Tuning a nanobody against ferrous iron transport protein A

The target is ferrous iron transport protein A from Acetobacteraceae: MRLTQLSVASHSVIDHIEPLGPDDVIARRLGELGFVPGEPVRMIAHGPLGGDPVAVEIGFTRFALRQAEADRVILRSDPGERLAAE

The starting nanobody, numbered sequentially along its chain, is: EVQLLESGGGEVQPGGSLRLSCAASGFIISRHAMSWYRQAPGKQREWVSTILVDGGTIYAESVKGRFTISRDNAKNTLYLQMSSLRAEDTAVYYCAKHRYDDGLIIVIMDDSYWGQGTLVTVKP

The two are predicted to dock like this:
């Protein structure tokens, strides 16, 4: 699941950054800014034109980025989809 | 030196409209992402809206559909058009230039450059 698919107010956990190529500087910048495996992320807002740009939250820091940049962020499986009856 | 001067605040009735202005100096406003923030009494400053260099806009869910961010490059001025105002919109409004803005990724944080603010009061 990609970050851009996350609904507003929903949260998930970053699995990895998927570079578009071997020297993808955007993927490196995302990692440097805190988009790293295991990091919780929350969708704050979708832009009006097809959900572009987006605003997201990691810790207490918020980011605005275009959908192309956000599409590099791969989320772990939604824990809510594992609704086991216990 | 970066300077931002907000104006246009005042008192308004519920459902009313108001346009805030932010005159910028020390940089060319059209070459940077710009944001509006607000701070109500006793609350943390909250993000309201951002306009990107390419004109893309994004809004906090609490103001979406009611507020419009825009700019006038000839006047080097950022605007926030507010409509359908509610009591919870009462706050000091700040415009901001971001400390981290690489043209693609913008960090929305308290350590942005901002002005002194302009007070908007929505009467009960």
């Amino acid at each position: 699941m990609r970050l851009t698919q996350l609904s507003v107010a929903s949260h998930s956990v970053i699995d990895h950054i998927e570079p578009l190529g071997p020297d993808d500087v955007i993927a490196r910048r995302l990692g440097e800014l805190g988009f790293v495996p295991g990091e919780p992320v929350r969708m704050i807002a979708h832009g009006p034109l097809g959900g572009d740009p987006v605003a997201v939250e990691i810790g207490f820091t918020r980011f605005a980025l275009r959908q192309a940049e956000a599409d590099r962020v791969i989320l772990r499986s939604d824990p809510g989809e594992r609704l086991a009856a216990e | 030196e970066v300077q931002l001067l907000e104006s246009g605040g005042g008192e308004v009735q519920p459902g009313g409209s108001l346009r805030l202005s932010c005159a910028a100096s020390g940089f060319i406003i059209s070459r940077h992402a710009m944001s509006w923030y607000r701070q109500a009494p006793g609350k943390q400053r909250e993000w309201v809206s951002t306009i990107l260099v390419d004109g893309g806009t994004i809004y906090a869910e609490s103001v979406k559909g009611r507020f419009t961010i825009s700019r006038d490059n000839a006047k080097n001025t950022l605007y926030l058009q507010m409509s359908s105002l509610r009591a919870e919109d009462t706050a000091v409004y700040y415009c901001a230039k971001h400390r981290y803005d690489d043209g693609l990724i913008i960090v929305i944080m308290d350590d942005s450059y901002w002005g002194q603010g302009t007070l908007v009061t929505v009467k009960p």

All structures and outcomes here are model predictions, and none has been checked by experiment.

What does Y100W, in the binder's CDR3 loop, do to the starting design?

Prediction: The modelled interaction gets weaker. Y100 rests against the target's L33, whereas the tryptophan variant cannot be placed with confidence. The larger ring may be hard to accommodate there. The starting design remains the template, the best design so far and the base for the next trial.

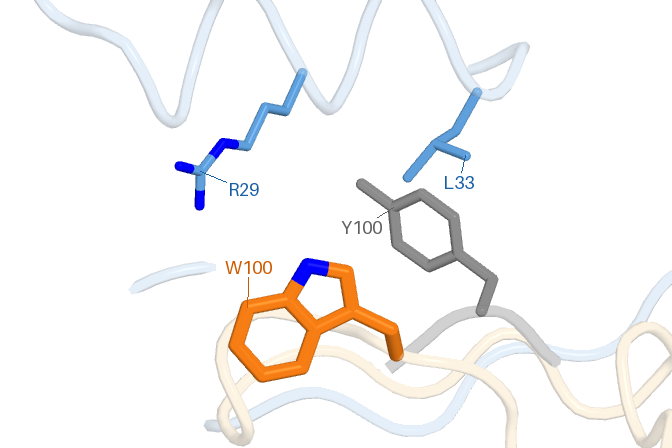
Y100W overlaid on the template's pose near target R29 and L33, with the old side chain gray, the new one orange and target residues blue. In every panel, a dashed line is a polar contact in that particular model; a bond that most other predictions lack is treated as absent in the text.

How does D54N/D102S/I108L, spanning CDR2 and CDR3, compare?

Prediction: It ranks worse. In the template, D54 and D102 form salt bridges with the target's R66 and R29 respectively, and I108 lies along target strand residues R62 to A64. The variant has no reliable pose. Removing both negative charges is a plausible cost, but this trial cannot separate the three mutations.

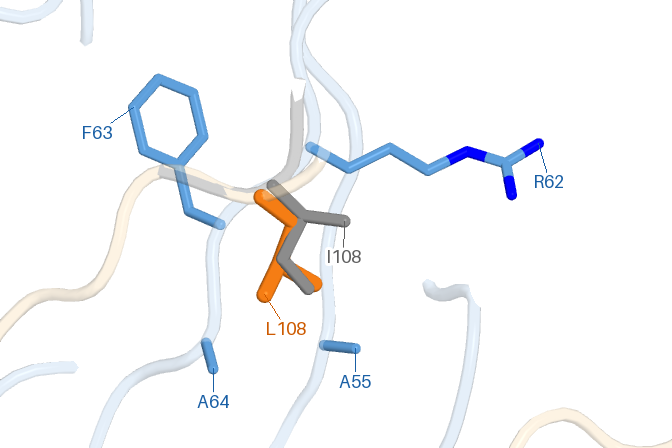
I108L beside target A55, R62, F63 and A64.

What happens with L52Y in CDR2?

Prediction: This mutation is predicted to impair binding. The binder's L52 nestles against target P53 and R66. Where the tyrosine would sit is uncertain, though a long, rigid ring may suit that space less well than leucine.

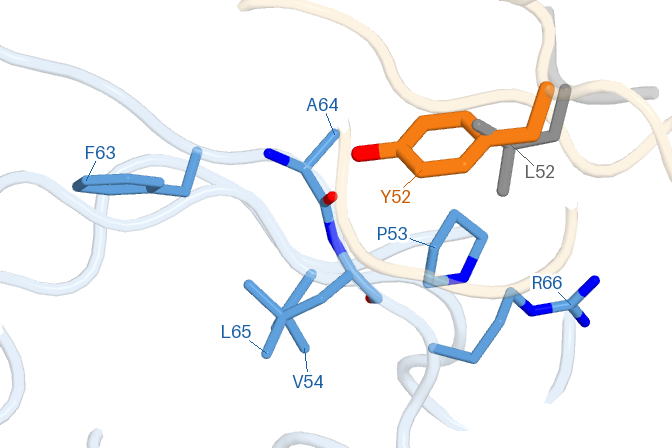
L52Y overlaid on the template's pose, with target P53, V54 and F63 to R66.

And I58M, further along CDR2?

Prediction: The variant is a poorer predicted binder. I58 covers a broad target patch made of A45, H46, G47, P53, V54 and A55. Methionine is also hydrophobic, but it is longer and more flexible, and the model finds no convincing placement for it. The patch may prefer a compact, branched side chain.

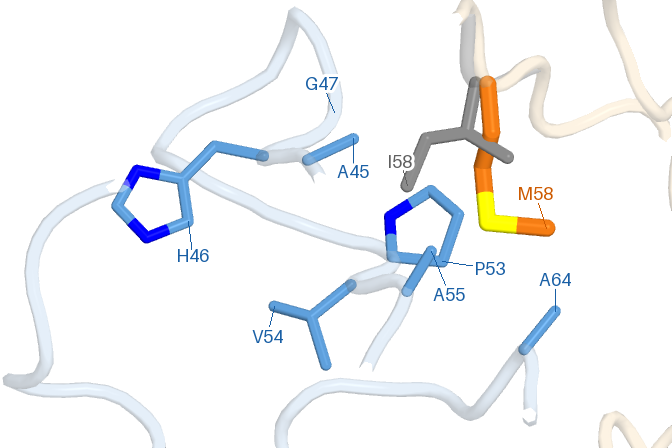
I58M laid onto the template's pose among target A45 to G47, P53 to A55 and A64.

What if D54K reverses a charge in CDR2?

Prediction: The result is a predicted loss. The binder's D54 pairs with target R66, and lysine would bring a positive charge toward that arginine. Repulsion is a reasonable inference, although the variant's binding geometry is unresolved.

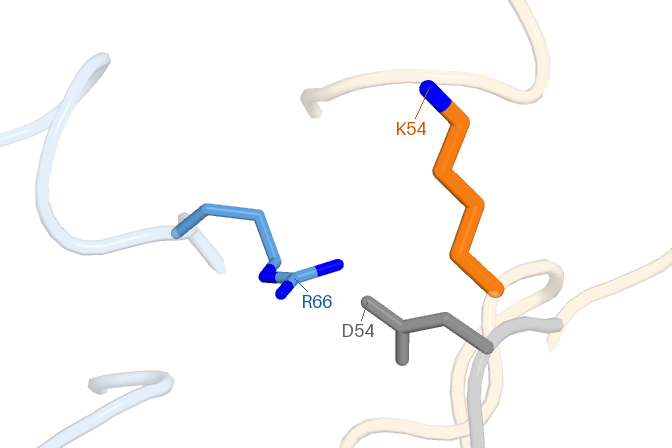
D54K next to target R66.

How does the same mutation fare within D54K/I58Y/I106L?

Prediction: The combination ranks far worse. Besides giving up the salt bridge to target R66, it puts a bulky ring in place of the broadly contacting I58 and reshapes I106, a CDR3 residue lying against target A64. No dependable pose emerges, and the blame cannot be divided among the mutations.

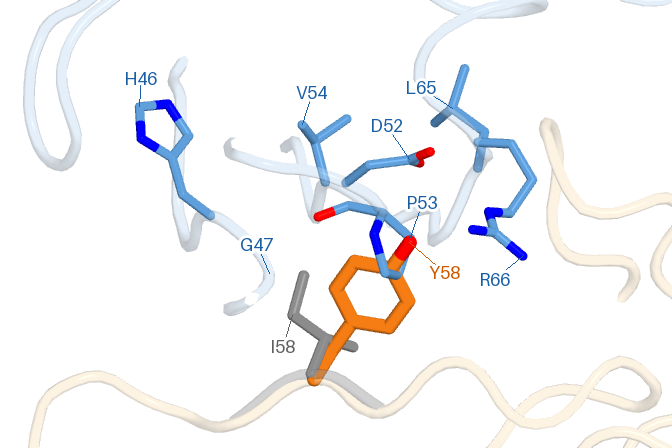
I58Y superimposed on the template's pose near target H46, G47, D52 to V54, L65 and R66.

What does I106V do on its own?

Prediction: It gives a predicted gain and becomes the template. Valine keeps the backbone hydrogen bond to target A64 but gives up isoleucine's packing against that residue. Elsewhere, binder M109 now meets target R62, while binder D102 stops packing against target R29 and retains the salt bridge. A smaller side chain may let the loop settle more comfortably along the target strand, though the contacts do not establish this.

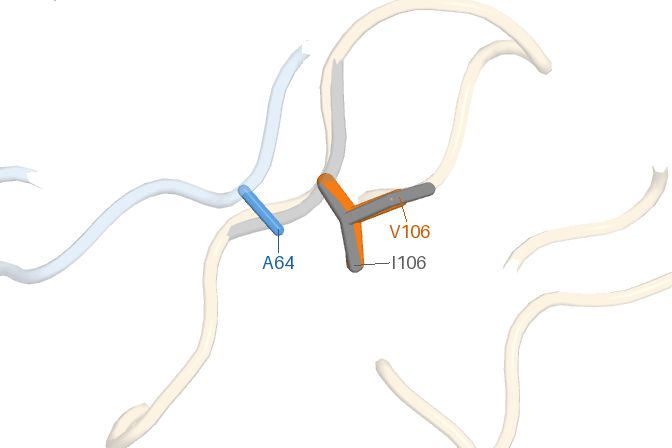
I106V beside target A64.

What follows from I108F, two residues along CDR3?

Prediction: The modelled interaction weakens. Both residues make a backbone hydrogen bond to target R62 and lie against R62 and F63, and phenylalanine also reaches target A64. These contacts do not explain the loss, and they show that touching more residues need not improve a design.

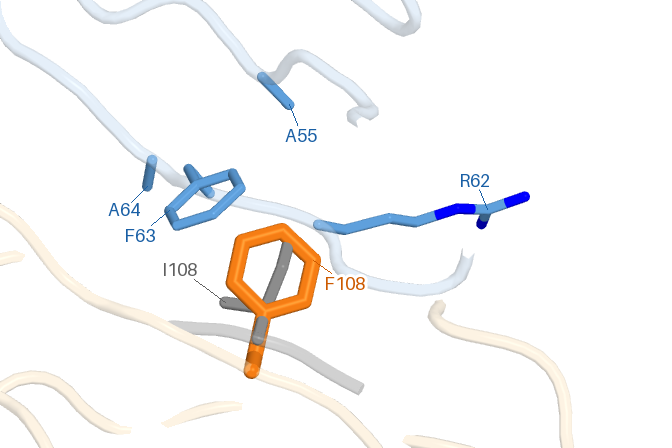
I108F with target A55, R62, F63 and A64.

Where does I58D/L104D/V106Y rank?

Prediction: It is a far poorer predicted binder. The template sets I58 on its largely nonpolar patch, L104 against target I26 and E69, and V106 alongside target A64. The variant cannot be positioned reliably. Burying a charge at 58, placing an acid near E69 and adding bulk at 106 could each contribute.

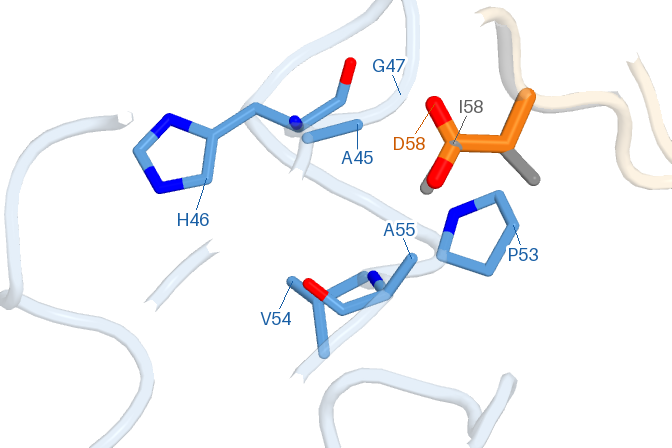
I58D overlaid on the template's pose, with target A45 to G47 and P53 to A55.

What about L104N alone?

Prediction: This mutation is predicted to improve binding, and it joins I106V in the template. Asparagine touches the same target residues as leucine, I26 and E69, so the contacts offer no clear cause. A neutral, polar amide may be a more suitable neighbor for the charged E69 than a hydrocarbon side chain is.

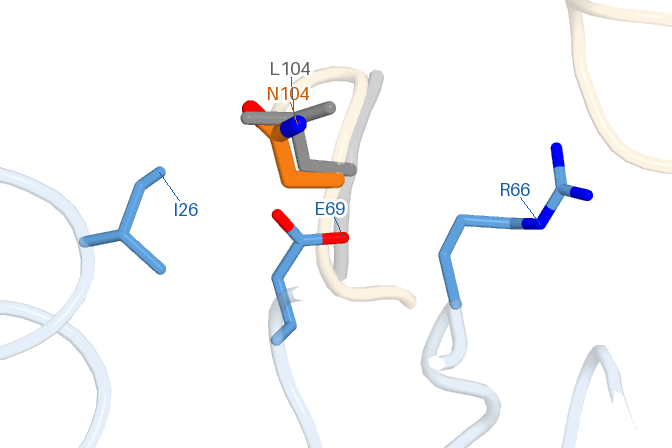
L104N near target I26, R66 and E69.

How does the neighboring position respond to I105M?

Prediction: The variant ranks worse. The binder's I105 sits against a hydrophobic cluster of target leucines, L30, L33 and L65. Methionine keeps those partners and adds target R29. Since no partner is lost, the difference may lie in shape, or in the cost of holding a flexible chain still.

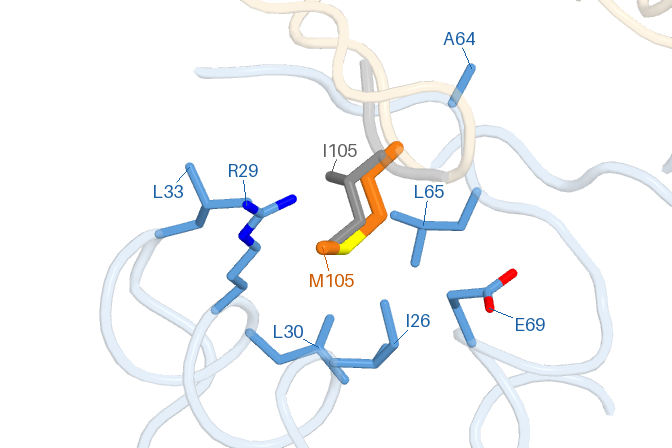
I105M among target residues including R29, L30, L33 and L65.

What is the effect of Y59N/Y100F/V106F?

Prediction: There is a large predicted loss. Position 59 in CDR2 only grazes target A45, before and after. F100 loses the tyrosine's contact with target L33 and just brushes R29, while F106 keeps the backbone bond to target A64. Binder I105 gains contact with target E69, but framework residue K64 loses its hydrogen bond to the backbone of target H46. The changes spread across the interface, and no one mutation can be singled out.

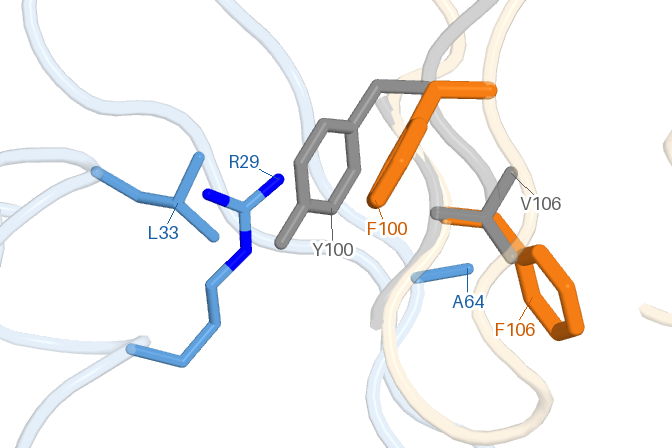
V106F and Y100F with target R29, L33 and A64.

What happens when D102N swaps a CDR3 acid for its amide?

Prediction: The modelled interaction gets much weaker. The salt bridge to target R29 gives way to a glancing contact. Nearby, binder N104 leaves target I26 and gains packing and a backbone bond with target R66, while binder I105 trades target L33 for E69. Because asparagine is nearly the same size as aspartate, the missing charge is the likeliest cause.

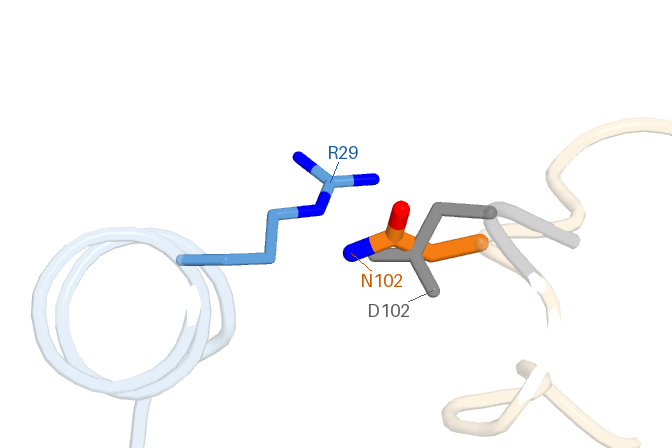
D102N beside target R29.

How does D54Y/I108L/M109E compare with the template?

Prediction: It ranks far better, and all three mutations are carried forward. Y54 gives up the salt bridge but lies against target R66 and hydrogen bonds to both the side chain and backbone of target D52. L108 keeps the backbone bond to target R62 and extends its packing from R62 and F63 to A64. E109 rests on target T61, whereas M109 has no steady partner in the preceding template.

Binder N104 also moves from target I26 to R66, gaining a backbone bond, and binder I105 reaches target E69. Those shifts appear with D102N too, so they are unlikely to explain the gain by themselves. Tyrosine's ability to offer both a ring and a hydroxyl may help, but the credit belongs to the set.

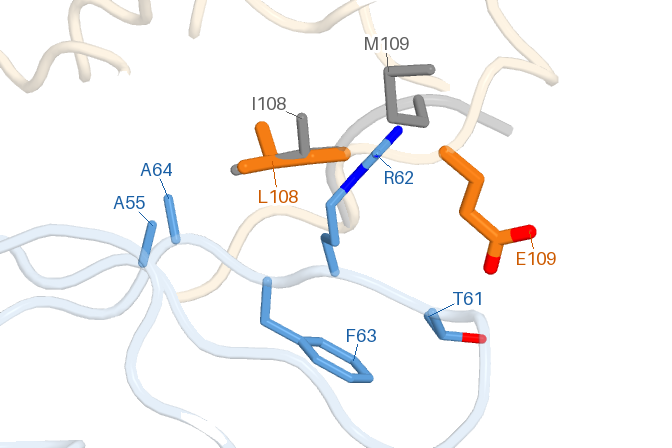
I108L and M109E with target A55 and T61 to A64.

What does shortening a CDR2 side chain with I58V do?

Prediction: Predicted binding is about the same, and the template keeps I58. Valine still touches target A45, G47 and P53 but no longer reaches H46, V54 or A55. Those further contacts appear dispensable when the side chain stays compact, branched and hydrophobic.

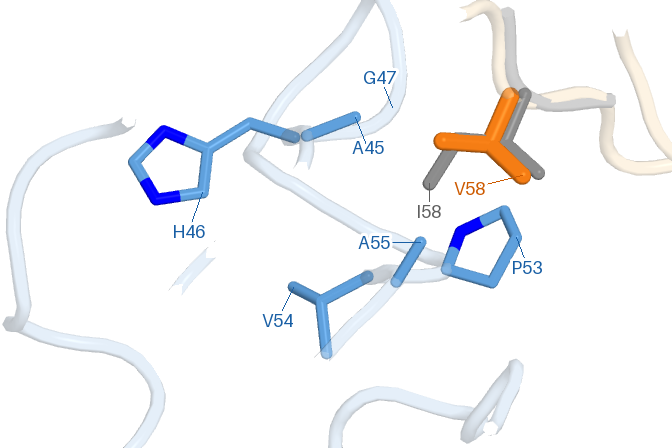
I58V against target A45 to G47 and P53 to A55.

What if Y54W exchanges one aromatic residue for another?

Prediction: The exchange is predicted to impair binding. Tryptophan lies against target D52, P53 and R66 but makes neither of tyrosine's hydrogen bonds to D52. The binder's L52 also loses contact with target R66. The broader ring apparently does not make up for the missing hydroxyl.

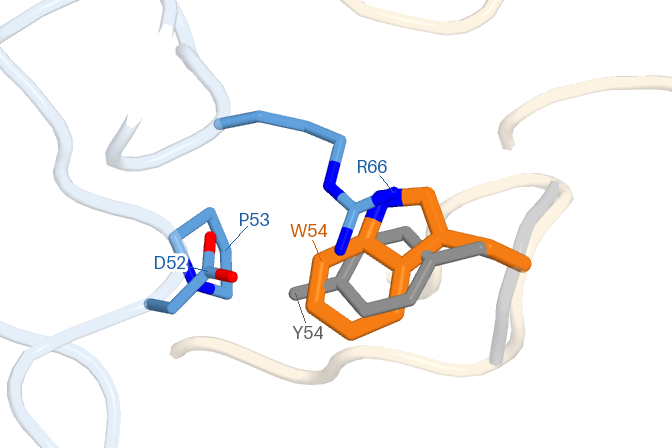
Y54W near target D52, P53 and R66.

And Y54S, which puts the hydroxyl on a short side chain?

Prediction: The variant ranks worse, so Y54 stays. Serine still touches target R66, but the hydrogen bonds to target D52 disappear, probably because it cannot reach far enough. In CDR3, Y100 also loses the hydrogen bond and packing that it makes with target R29 in the template.

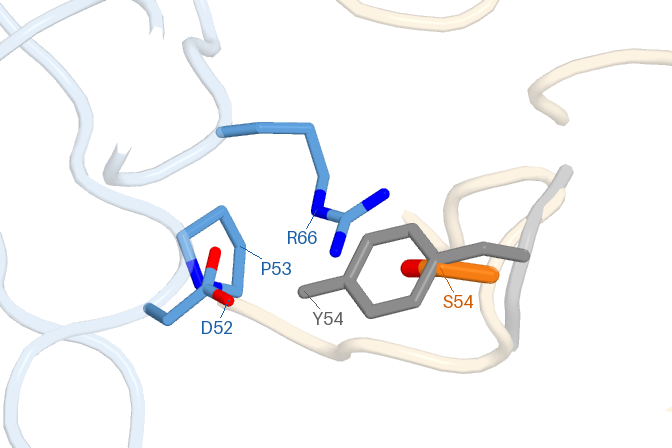
Y54S near target D52, P53 and R66.

The best design overall carries D54Y/L104N/I106V/I108L/M109E. It is a far better predicted binder than the start, and its interface is modelled with confidence. Its sequence is: EVQLLESGGGEVQPGGSLRLSCAASGFIISRHAMSWYRQAPGKQREWVSTILVYGGTIYAESVKGRFTISRDNAKNTLYLQMSSLRAEDTAVYYCAKHRYDDGNIVVLEDDSYWGQGTLVTVKP

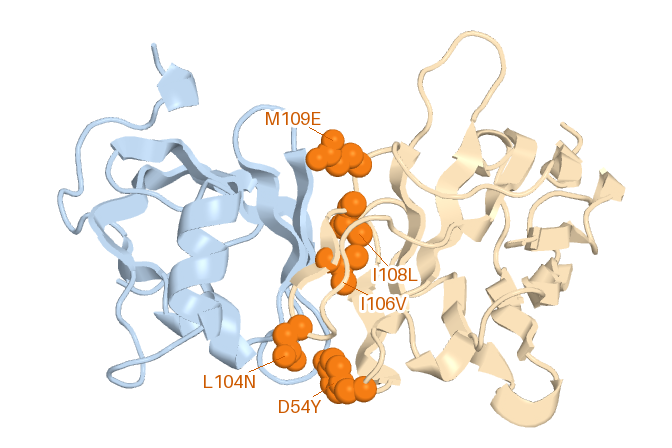
The final complex, with the target pale blue, the binder pale orange and the side chains that differ from the start as orange spheres.

Against this target, the predictions favor a CDR3 that runs along the target's strand, with binder positions 108, 106 and 104 making backbone hydrogen bonds to target R62, A64 and R66. Modest side chains suit this stretch: polar, neutral asparagine at 104, valine at 106 and an aliphatic residue at 108. Between them, I105 meets the target's leucine cluster and V107 meets target F63. E109 contacts target T61, though its own contribution is not isolated. Y100 engages target R29 and L33. D102 is worth keeping because neutralizing it brings a large predicted loss, even though its salt bridge is not among the final contacts.

In CDR2, the predictions favor leucine at 52, a tyrosine at 54 that spans target D52 and R66, and isoleucine or valine at 58. Framework residues W47, E61 and K64, never varied here, complete the interface at target A45 and A55, V8, and H46 respectively. The substitutions to avoid are methionine at 58 or 105, lysine, serine or tryptophan at 54, and added aromatic bulk at 52, 100 or 108. Aromatics at 58 or 106 and acids at 58 or 104 are also suspect, although they appear only in combinations.